The target was a DUF1033 family protein. Its modelled binding site drew on loops, helices and strands, and combined aromatic side chains with many acidic ones.

Target sequence: MYRVVTMYGTDEPWWFFDGWKEDIVSVDEFDDFYKALKYYKKEWFEMAENYKEFTSKSGLQTAFWKNGDEEWCEDCVGYLQRYHSIALLEDWHAIPLEKKRSGYSKKSGELPERFCSMKTEN

Starting nanobody (VHH) sequence: EVQLVESGGGLVQPGGSLTLSCAASGFTFSPVPMAWYRQAPGKKRELVAGVSIKGDTNYMDSVKGRFTISRDNAKNSVYLQMNSLRAEDTAVYYCAAYVSSSDIEEYWGQGTLVTVSS

The predicted pose of the binder on its target:
């Protein structure tokens, strides 16, 4: 079972801290990895239209944000960035190594096509 | 500039305990998520435990109930209390911190060796 989840909270989607499912906004389920991947890409590009800052990882997890979307944290004595996140999961876990996609490792500010031909730094 | 210095490793008998410490500098006033990783000979580096800025934690399954991660935000420090140590816990333990969500700059210490042997 593959799941594409969207999340909103103060933690990036790859940490899986205790209680991480409380940040889930939506879940879409698929029996096929490539159907899930197609859906993940659709949601990713829709997010990217609204949020210019992001970190995308080869594990098919992305955190998007707007600078200034923050909450006060008393225990931290500071403000925490909030993230709109999307992740493709297998059975509620990060996808296994063989399904990771290096071409999905990207962050805001990377050069487009020519950067990919010279250096793939993730 | 962020710097991470691990300490507290050593040789310990099975069933023993150790406390690892990691002192971070260069974080002026912005807390970040922190974690302990380990790498045993011939294996890939693996996440042992992580702690969010708010203090929420995660643990790899094999250490749950035995290891406790904690942090002191005022000192930008993270600790790993390791109890009921086993031979398979033998590894170099690394402290890691993430300065931003774009996290090009994952910062790692040099590591501290933990050896669990009779």
């Amino acid at each position: 079972m593959y799941r594409v989840v969207t999340m909103y909270g103060t933690d990036e989607p790859w940490w899986f801290f205790d209680g991480w499912k409380e940040d889930i906004v939506s879940v879409d389920e698929f029996d096929d990895f490539y159907k899930a991947l197609k859906y993940y890409k659709k949601e990713w590009f829709e997010m990217a239209e609204n949020y210019k800052e992001f970190t995308s990882k080869s594990g098919l997890q992305t955190a998007f944000w707007k600078n200034g979307d923050e909450e006060w944290c008393e225990d931290c004595v500071g403000y925490l960035q909030r993230y709109h996140s999307i992740a493709l999961l297998e059975d509620w876990h990060a996808i296994p190594l063989e399904k990771k996609r290096s071409g999905y490792s990207k962050k805001s500010g990377e050069l487009p096509e020519r950067f990919c031909s010279m250096k793939t730094e993730n | 500039e962020v710097q991470l210095v691990e300490s507290g490793g050593g040789l310990v008998q099975p069933g023993g305990s150790l406390t690892l410490s990691c002192a971070a500098s260069g974080f002026t006033f912005s807390p970040v998520p922190m974690a302990w990783y380990r790498q045993a000979p011939g294996k890939k580096r693996e996440l042992v435990a992580g702690v969010s800025i708010k203090g929420d934690t995660n643990y790899m399954d094999s250490v749950k109930g035995r290891f406790t991660i904690s942090r002191d935000n005022a000192k930008n420090s993270v600790y790993l209390q390791m109890n009921s140590l086993r031979a398979e816990d033998t590894a170099v333990y690394y402290c890691a911190a993430y300065v931003s969500s774009s996290d090009i700059e994952e910062y790692w210490g040099q590591g501290t060796l933990v050896t669990v042997s009779s």

All structures and effects on binding were computed rather than measured. Residues were numbered sequentially along each chain, not by an antibody scheme. The site included target W15, F17, W65 and Y83, together with the acidic D11, E22, D23, E71 and D75. Each trial made substitutions in the template, the best nanobody so far. This was initially the starting design, which could not be placed on the target with confidence.

Trial 1 combined K54L in CDR2 with S102D in CDR3, and predicted engagement of the target waned. Both substitutions made the binder more negative, which may have been unfavorable near an acidic surface, but neither template nor variant had a reliable pose in which to check this.

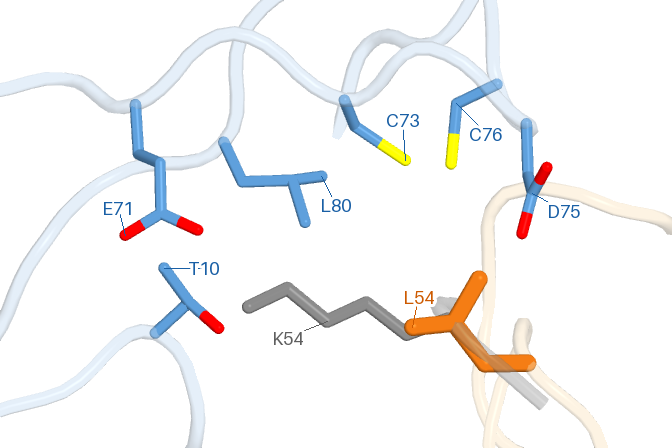
K54L near target T10, E71 and L80, with the old side chain in gray, the new one in orange and target residues in blue. The close-ups each come from a single predicted structure, whose polar contacts are dashed; some don't hold up in repeat predictions, and the text doesn't count them.

Trial 2, V51Y with N58L in CDR2, was dropped for weaker predicted binding. The substitutions added aromatic bulk and replaced an amide with a hydrophobic group. The binding mode remained undefined, so no contact could explain the loss.

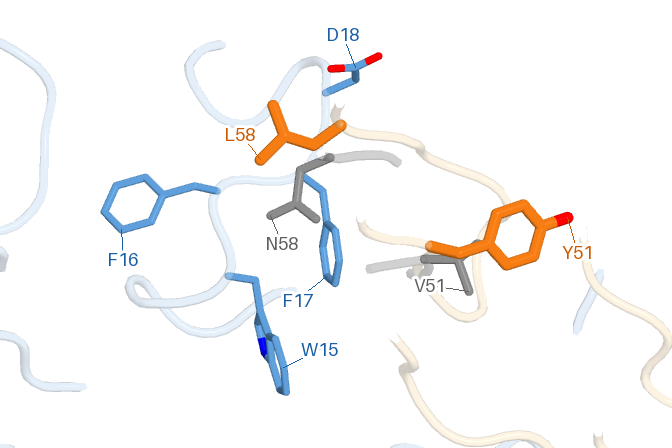
N58L and V51Y with target W15, F16, F17 and D18.

With P31Y in CDR1 and S101H in CDR3, the trial 3 variant was predicted to engage the target less well than the template. Removing a proline constraint and adding aromatic rings to these loops produced no dependable pose, and the cause of the decline was unclear.

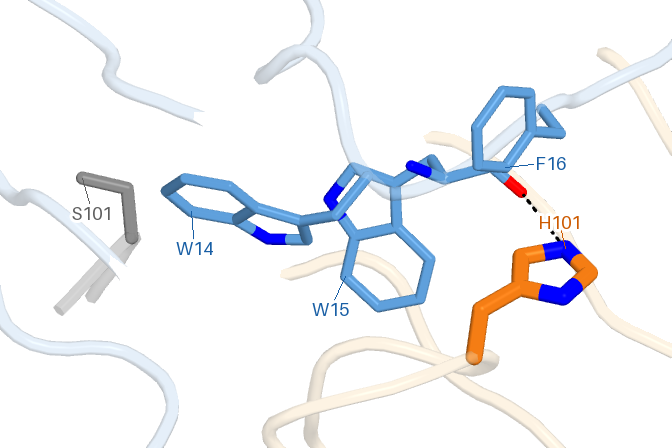
S101H with target W14, W15 and F16, the old binder laid onto the new pose.

Trial 4 tested V51A alone, and the variant was computed to lose affinity. Its placement was again uncertain. The valine may have supported the base of CDR2 better than the smaller alanine could, and the starting design remained the template.

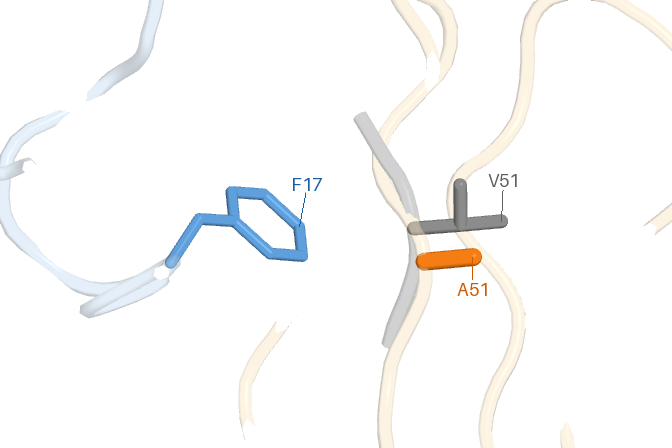
V51A with target F17.

Trial 5 introduced F29T in CDR1, D56S and N58L in CDR2, and I104T in CDR3. In short, better binding was predicted, and the variant became the template. A defined pose emerged, with binder S56 and L58 lying against target F17, while T29 and T104 made no consistent contact. Removing a carboxylate and supplying a leucine beside an aromatic ring were plausible benefits, but no substitution could be credited alone, and N58L had also been part of the unsuccessful trial 2.

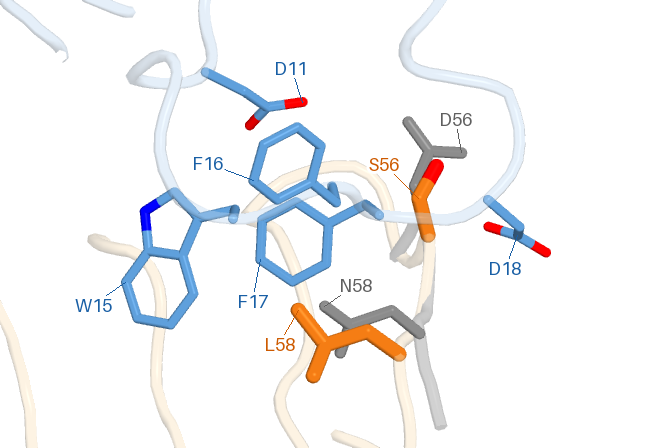
N58L and D56S with target D11, W15, F17 and D18.

In trial 6, V32G in CDR1, predicted engagement intensified greatly, and the substitution was carried forward. Neither valine nor glycine touched the target consistently, so direct contacts did not explain the gain. The pose shifted, however, which suggested that losing the branched side chain, or gaining backbone freedom, let the loops settle differently. In the new template, the neighboring P33 rested against target W15 and F17.

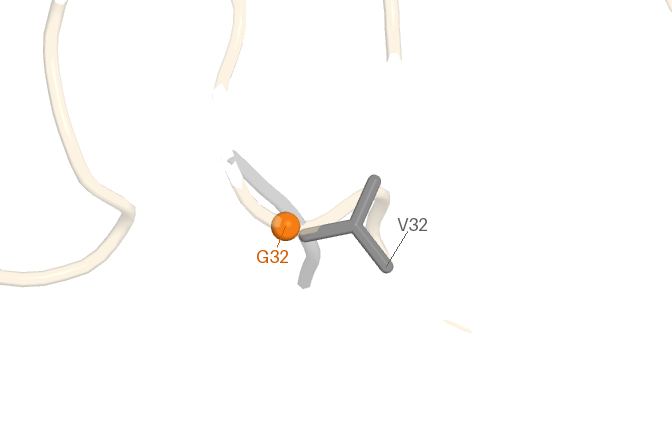
V32G, with no target residue close enough to be drawn.

Trial 7, S52Y in CDR2, was discarded for far weaker predicted binding. The serine had fitted against target F17, whereas the tyrosine variant could no longer be placed reliably. Although aromatic rings often pack well together, this position probably lacked room for one.

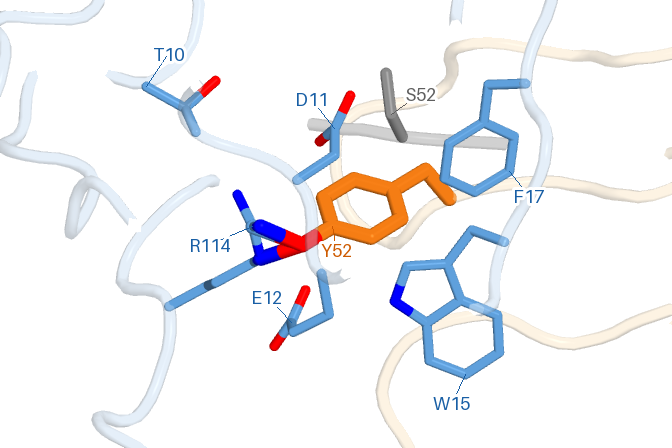
S52Y with target D11, E12, W15 and F17.

With Y98F in CDR3, the trial 8 variant was predicted to engage the target about as well as the template. Both rings packed against target W15, implying that the hydroxyl contributed little. The template kept Y98.

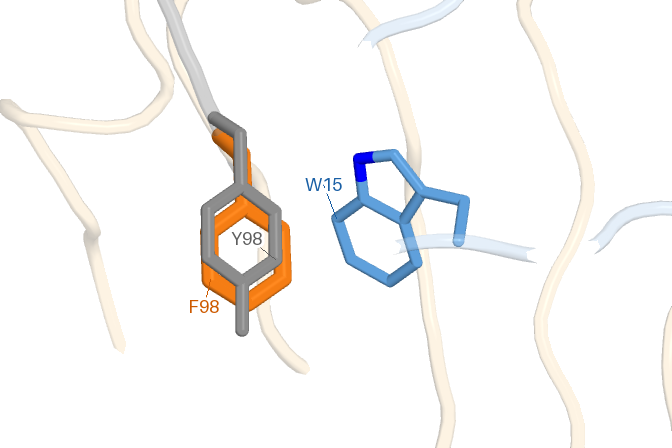
Y98F with target W15.

Trial 9 joined S52V, K54L and T57M in CDR2 to S100F in CDR3, and the variant was expected to lose much affinity. In the template, binder S52 contacted target F17, and K54 formed a salt bridge with target E71 while lying along T10 and L80. Binder T57 shared a backbone hydrogen bond with target D18, and the S100 backbone bonded to target Y83. The variant had no credible pose. Loss of the charge pair and crowding at the former serines were both possible causes.

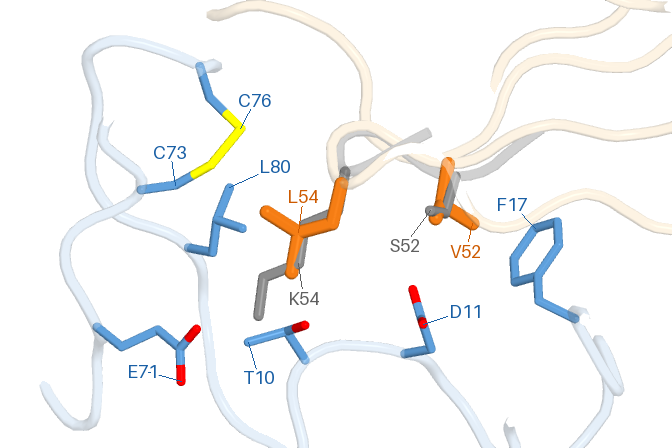
K54L and S52V with target F17, E71 and L80, the variant laid onto the earlier design's pose.

For trial 10, V51L with Y98A, the computed verdict was much poorer binding. Binder residue 51 only grazed target F17 as either valine or leucine. A98, unlike the tyrosine packed against target W15, merely brushed W15 and R114, and the binder adopted a different pose. Removal of the ring was the more evident explanation, although it was not tested alone.

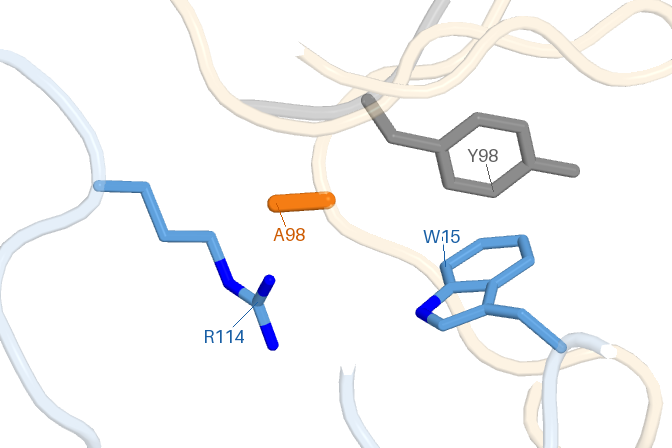
Y98A with target W15 and R114.

Trial 11 comprised V51Y and I53L in CDR2 and Y98K and S102P in CDR3, and predicted engagement fell sharply. Binder I53 had touched target C76 and L80, whereas L53 reached only L80. Binder residues 51 and 102 stayed in marginal contact with target F17 and W65, respectively. K98 still lay against target W15 and added a salt bridge to E12, while framework N73 gained a hydrogen bond to the target D75 backbone. These polar gains apparently failed to offset poorer packing or altered loop geometry.

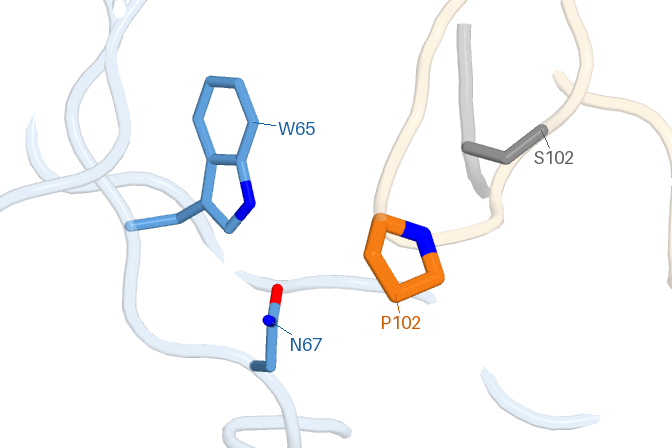
S102P with target W65 and N67.

Trial 12, S56D with L58T in CDR2, brought no appreciable gain or loss in predicted binding and was not retained. Both positions kept contact with target F17, but D56 sat near the like charge of target D11, and T58 no longer reached target W15. Elsewhere, binder A35 came against W15, and K54 exchanged target T10 for C73. These adjustments may have balanced the repulsion and the smaller hydrophobic side chain.

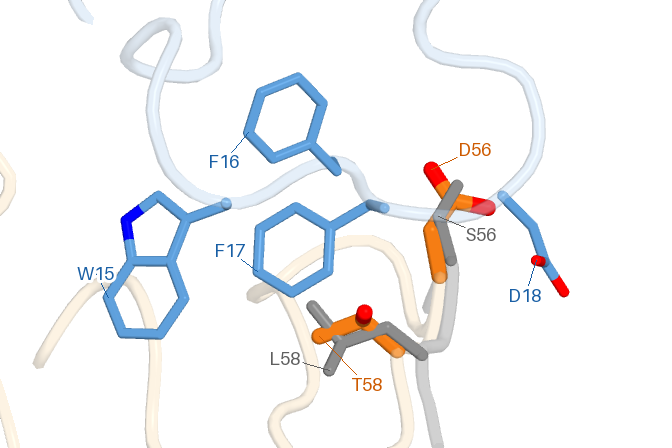
L58T and S56D with target W15, F16, F17 and D18.

With P33L, I53L, S56V and T104I spread across the three CDRs, the trial 13 variant was predicted to engage the target far less well than the template. Binder P33 had contacted target W15 and F17, and I53 target C76 and L80, while S56 and T104 had met target F17 and T55, respectively. No trustworthy pose remained. Bulkier or differently branched side chains may have spoiled a close fit, but their effects could not be separated.

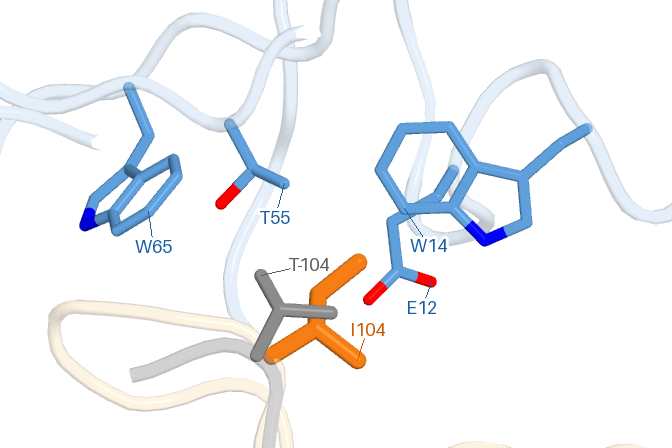
T104I with target W14, T55 and W65, the variant laid onto the earlier design's pose.

Trial 14 made the single CDR1 substitution P33M, and the variant was computed to lose affinity. Methionine preserved the packing against target W15 and F17, and binder T104 gained contact with target K107, so the contacts did not account for the decline. The compact proline ring may have held the loop in shape, or matched the aromatic surfaces, better than a flexible chain.

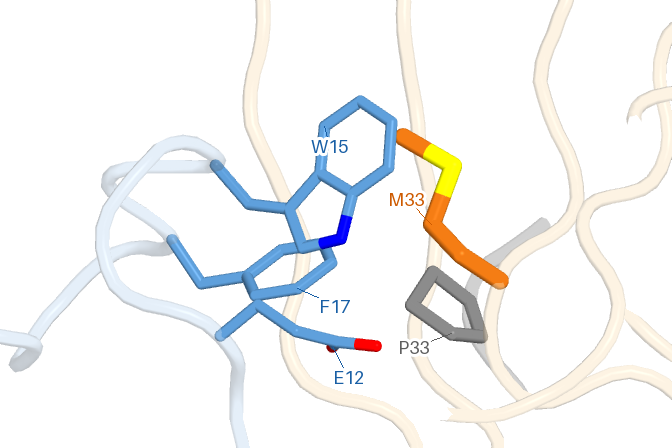
P33M with target E12, W15 and F17.

Trial 15 combined S52I and T57I in CDR2 with S100L and S101M in CDR3. In brief, far worse binding was predicted. In the template, these positions had respectively packed against target F17, bonded to D18, bonded to Y83, and skimmed W65 and Y83. The variant could not be positioned with confidence. As in trial 9, large hydrophobic groups may have obstructed a close approach of the backbone.

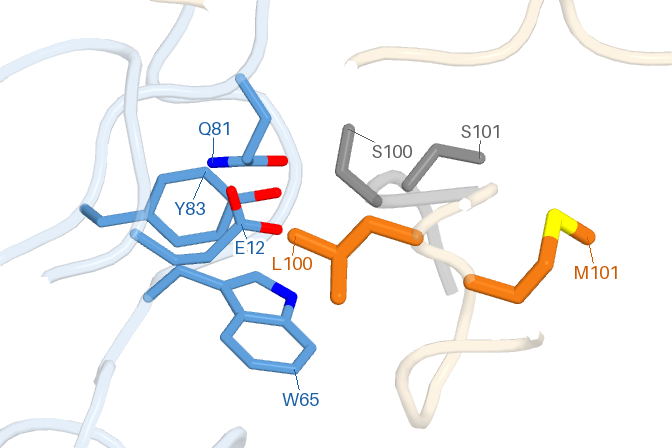
S100L and S101M with target W65, Q81 and Y83, the variant laid onto the earlier design's pose.

In trial 16, which introduced S56T, T57Q, S100N and S102E, modelled engagement waned markedly. Binder T56 touched target D18 as well as F17, and Q57 retained the backbone bond to D18. N100 packed against and hydrogen-bonded to target Y83, in place of the bond from the S100 backbone, while E102 lost the slight contact with target W65. These modest differences did not readily explain so large a decline, though added bulk and negative charge in CDR3 may have contributed.

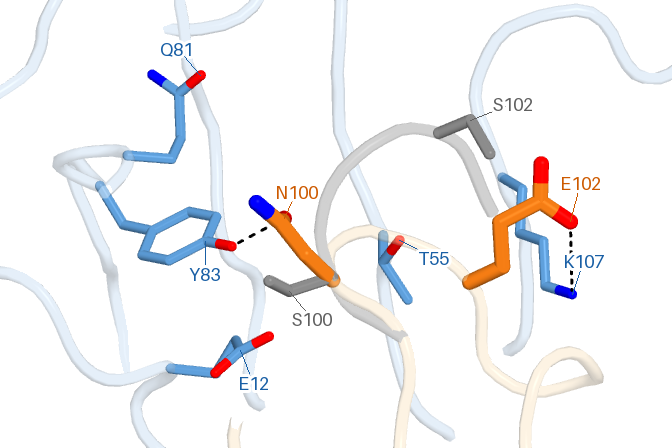
S102E and S100N with target E12, Q81 and Y83, the old binder laid onto the new pose.

Trial 17, I53H in CDR2 with T104E in CDR3, was set aside for weaker predicted binding. H53 kept contact with target L80 and lost C76, instead packing against and hydrogen-bonding to target T10. E104 met target T55 as the threonine had. The new bond may have been a poor exchange for nonpolar packing, or the added negative charge may have been unfavorable.

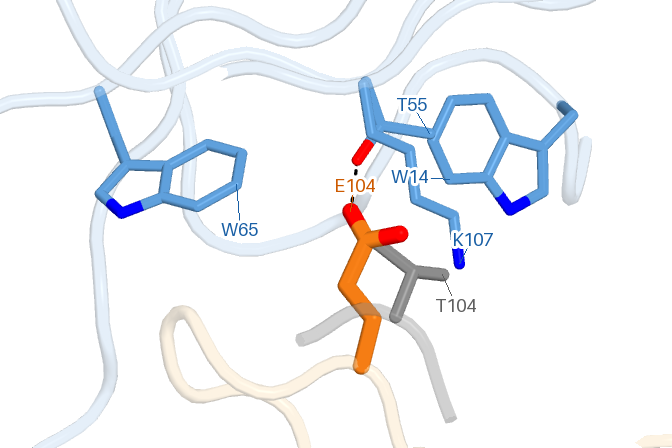
T104E with target W14, T55, W65 and K107.

With G55H and S56R in CDR2, the trial 18 variant was predicted to engage the target better than the template, which it replaced. Where glycine had made no persistent contact, H55 hydrogen-bonded to target D75. R56 preserved the packing against target F17 and added salt bridges to D11, E22 and D23. Framework N73 also gained a hydrogen bond to target D75 and packed against D75 and C76, while binder K54 lost contact with target T10. Arginine seemed well suited to passing an aromatic ring and reaching an acidic cluster, although its contribution was not separated from that of the histidine.

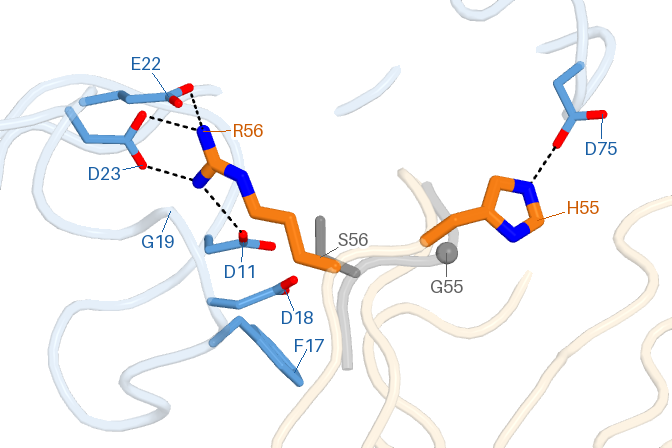
S56R and G55H with target D11, F17, E22, D23 and D75.

Trial 19 paired S52V with Y98V, and the variant was expected to lose substantial affinity. Binder S52 and Y98 had rested against target F17 and W15, respectively, and with both replaced no reliable pose was found. Valine may have been too bulky at the first position, too short at the second, or both.

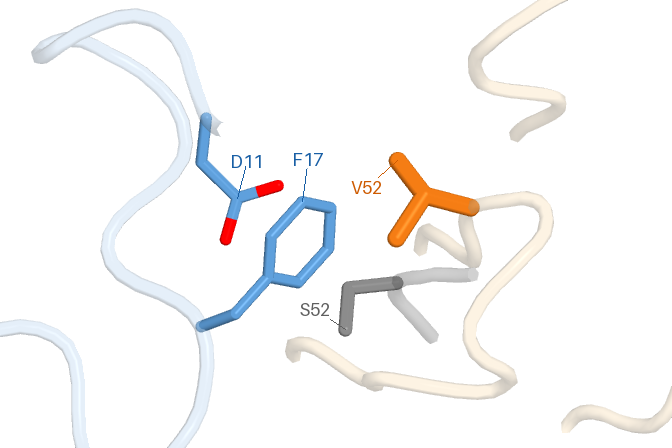
S52V with target D11 and F17.

The best design was therefore the trial 18 variant, which differed from the start by F29T, V32G, G55H, D56R (by way of serine), N58L and I104T. It had a confidently modelled interface and was predicted to bind far better than the starting nanobody.

Final sequence: EVQLVESGGGLVQPGGSLTLSCAASGFTTSPGPMAWYRQAPGKKRELVAGVSIKHRTLYMDSVKGRFTISRDNAKNSVYLQMNSLRAEDTAVYYCAAYVSSSDTEEYWGQGTLVTVSS

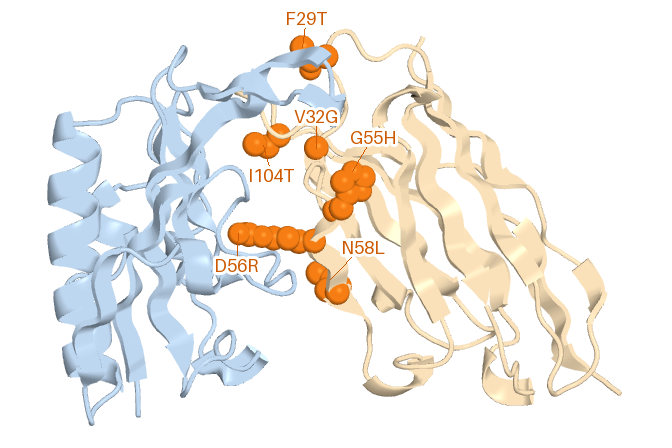
The final complex, with the target in pale blue, the binder in pale orange and side chains that differ from the start as orange spheres.

Overall, the predictions favored a binder that fitted closely around target W15 and F17, using proline at 33, a small serine at 52 and an aromatic ring, tyrosine or phenylalanine, at 98. Binder L58 added to this packing, although threonine was tolerated alongside S56D. Glycine at 32 was strongly preferred to valine despite making no steady contact. The acidic parts of the site were best met by basic and hydrogen-bonding side chains: K54 for target E71, H55 and framework N73 for target D75, and R56 for target D11, E22 and D23. Binder I53 supplied nonpolar contact with target C76 and L80, and the T57 backbone bonded to target D18. In CDR3, serines at 100 and 101 offered backbone hydrogen bonds to target Y83, with S102 against target W65.

The predictions disfavored tyrosine at binder position 52, methionine at 33 and, in the starting design, alanine at 51. On the less direct evidence of combined substitutions, they also argued against branched residues at 52, removal of the ring at 98, replacement of I53 or K54, and added bulk or negative charge at 100 to 102. Extra hydrophobic surface or new contacts did not reliably improve predicted binding, and the favored design kept its small residues at close contacts while presenting positive charge to the target's carboxylates.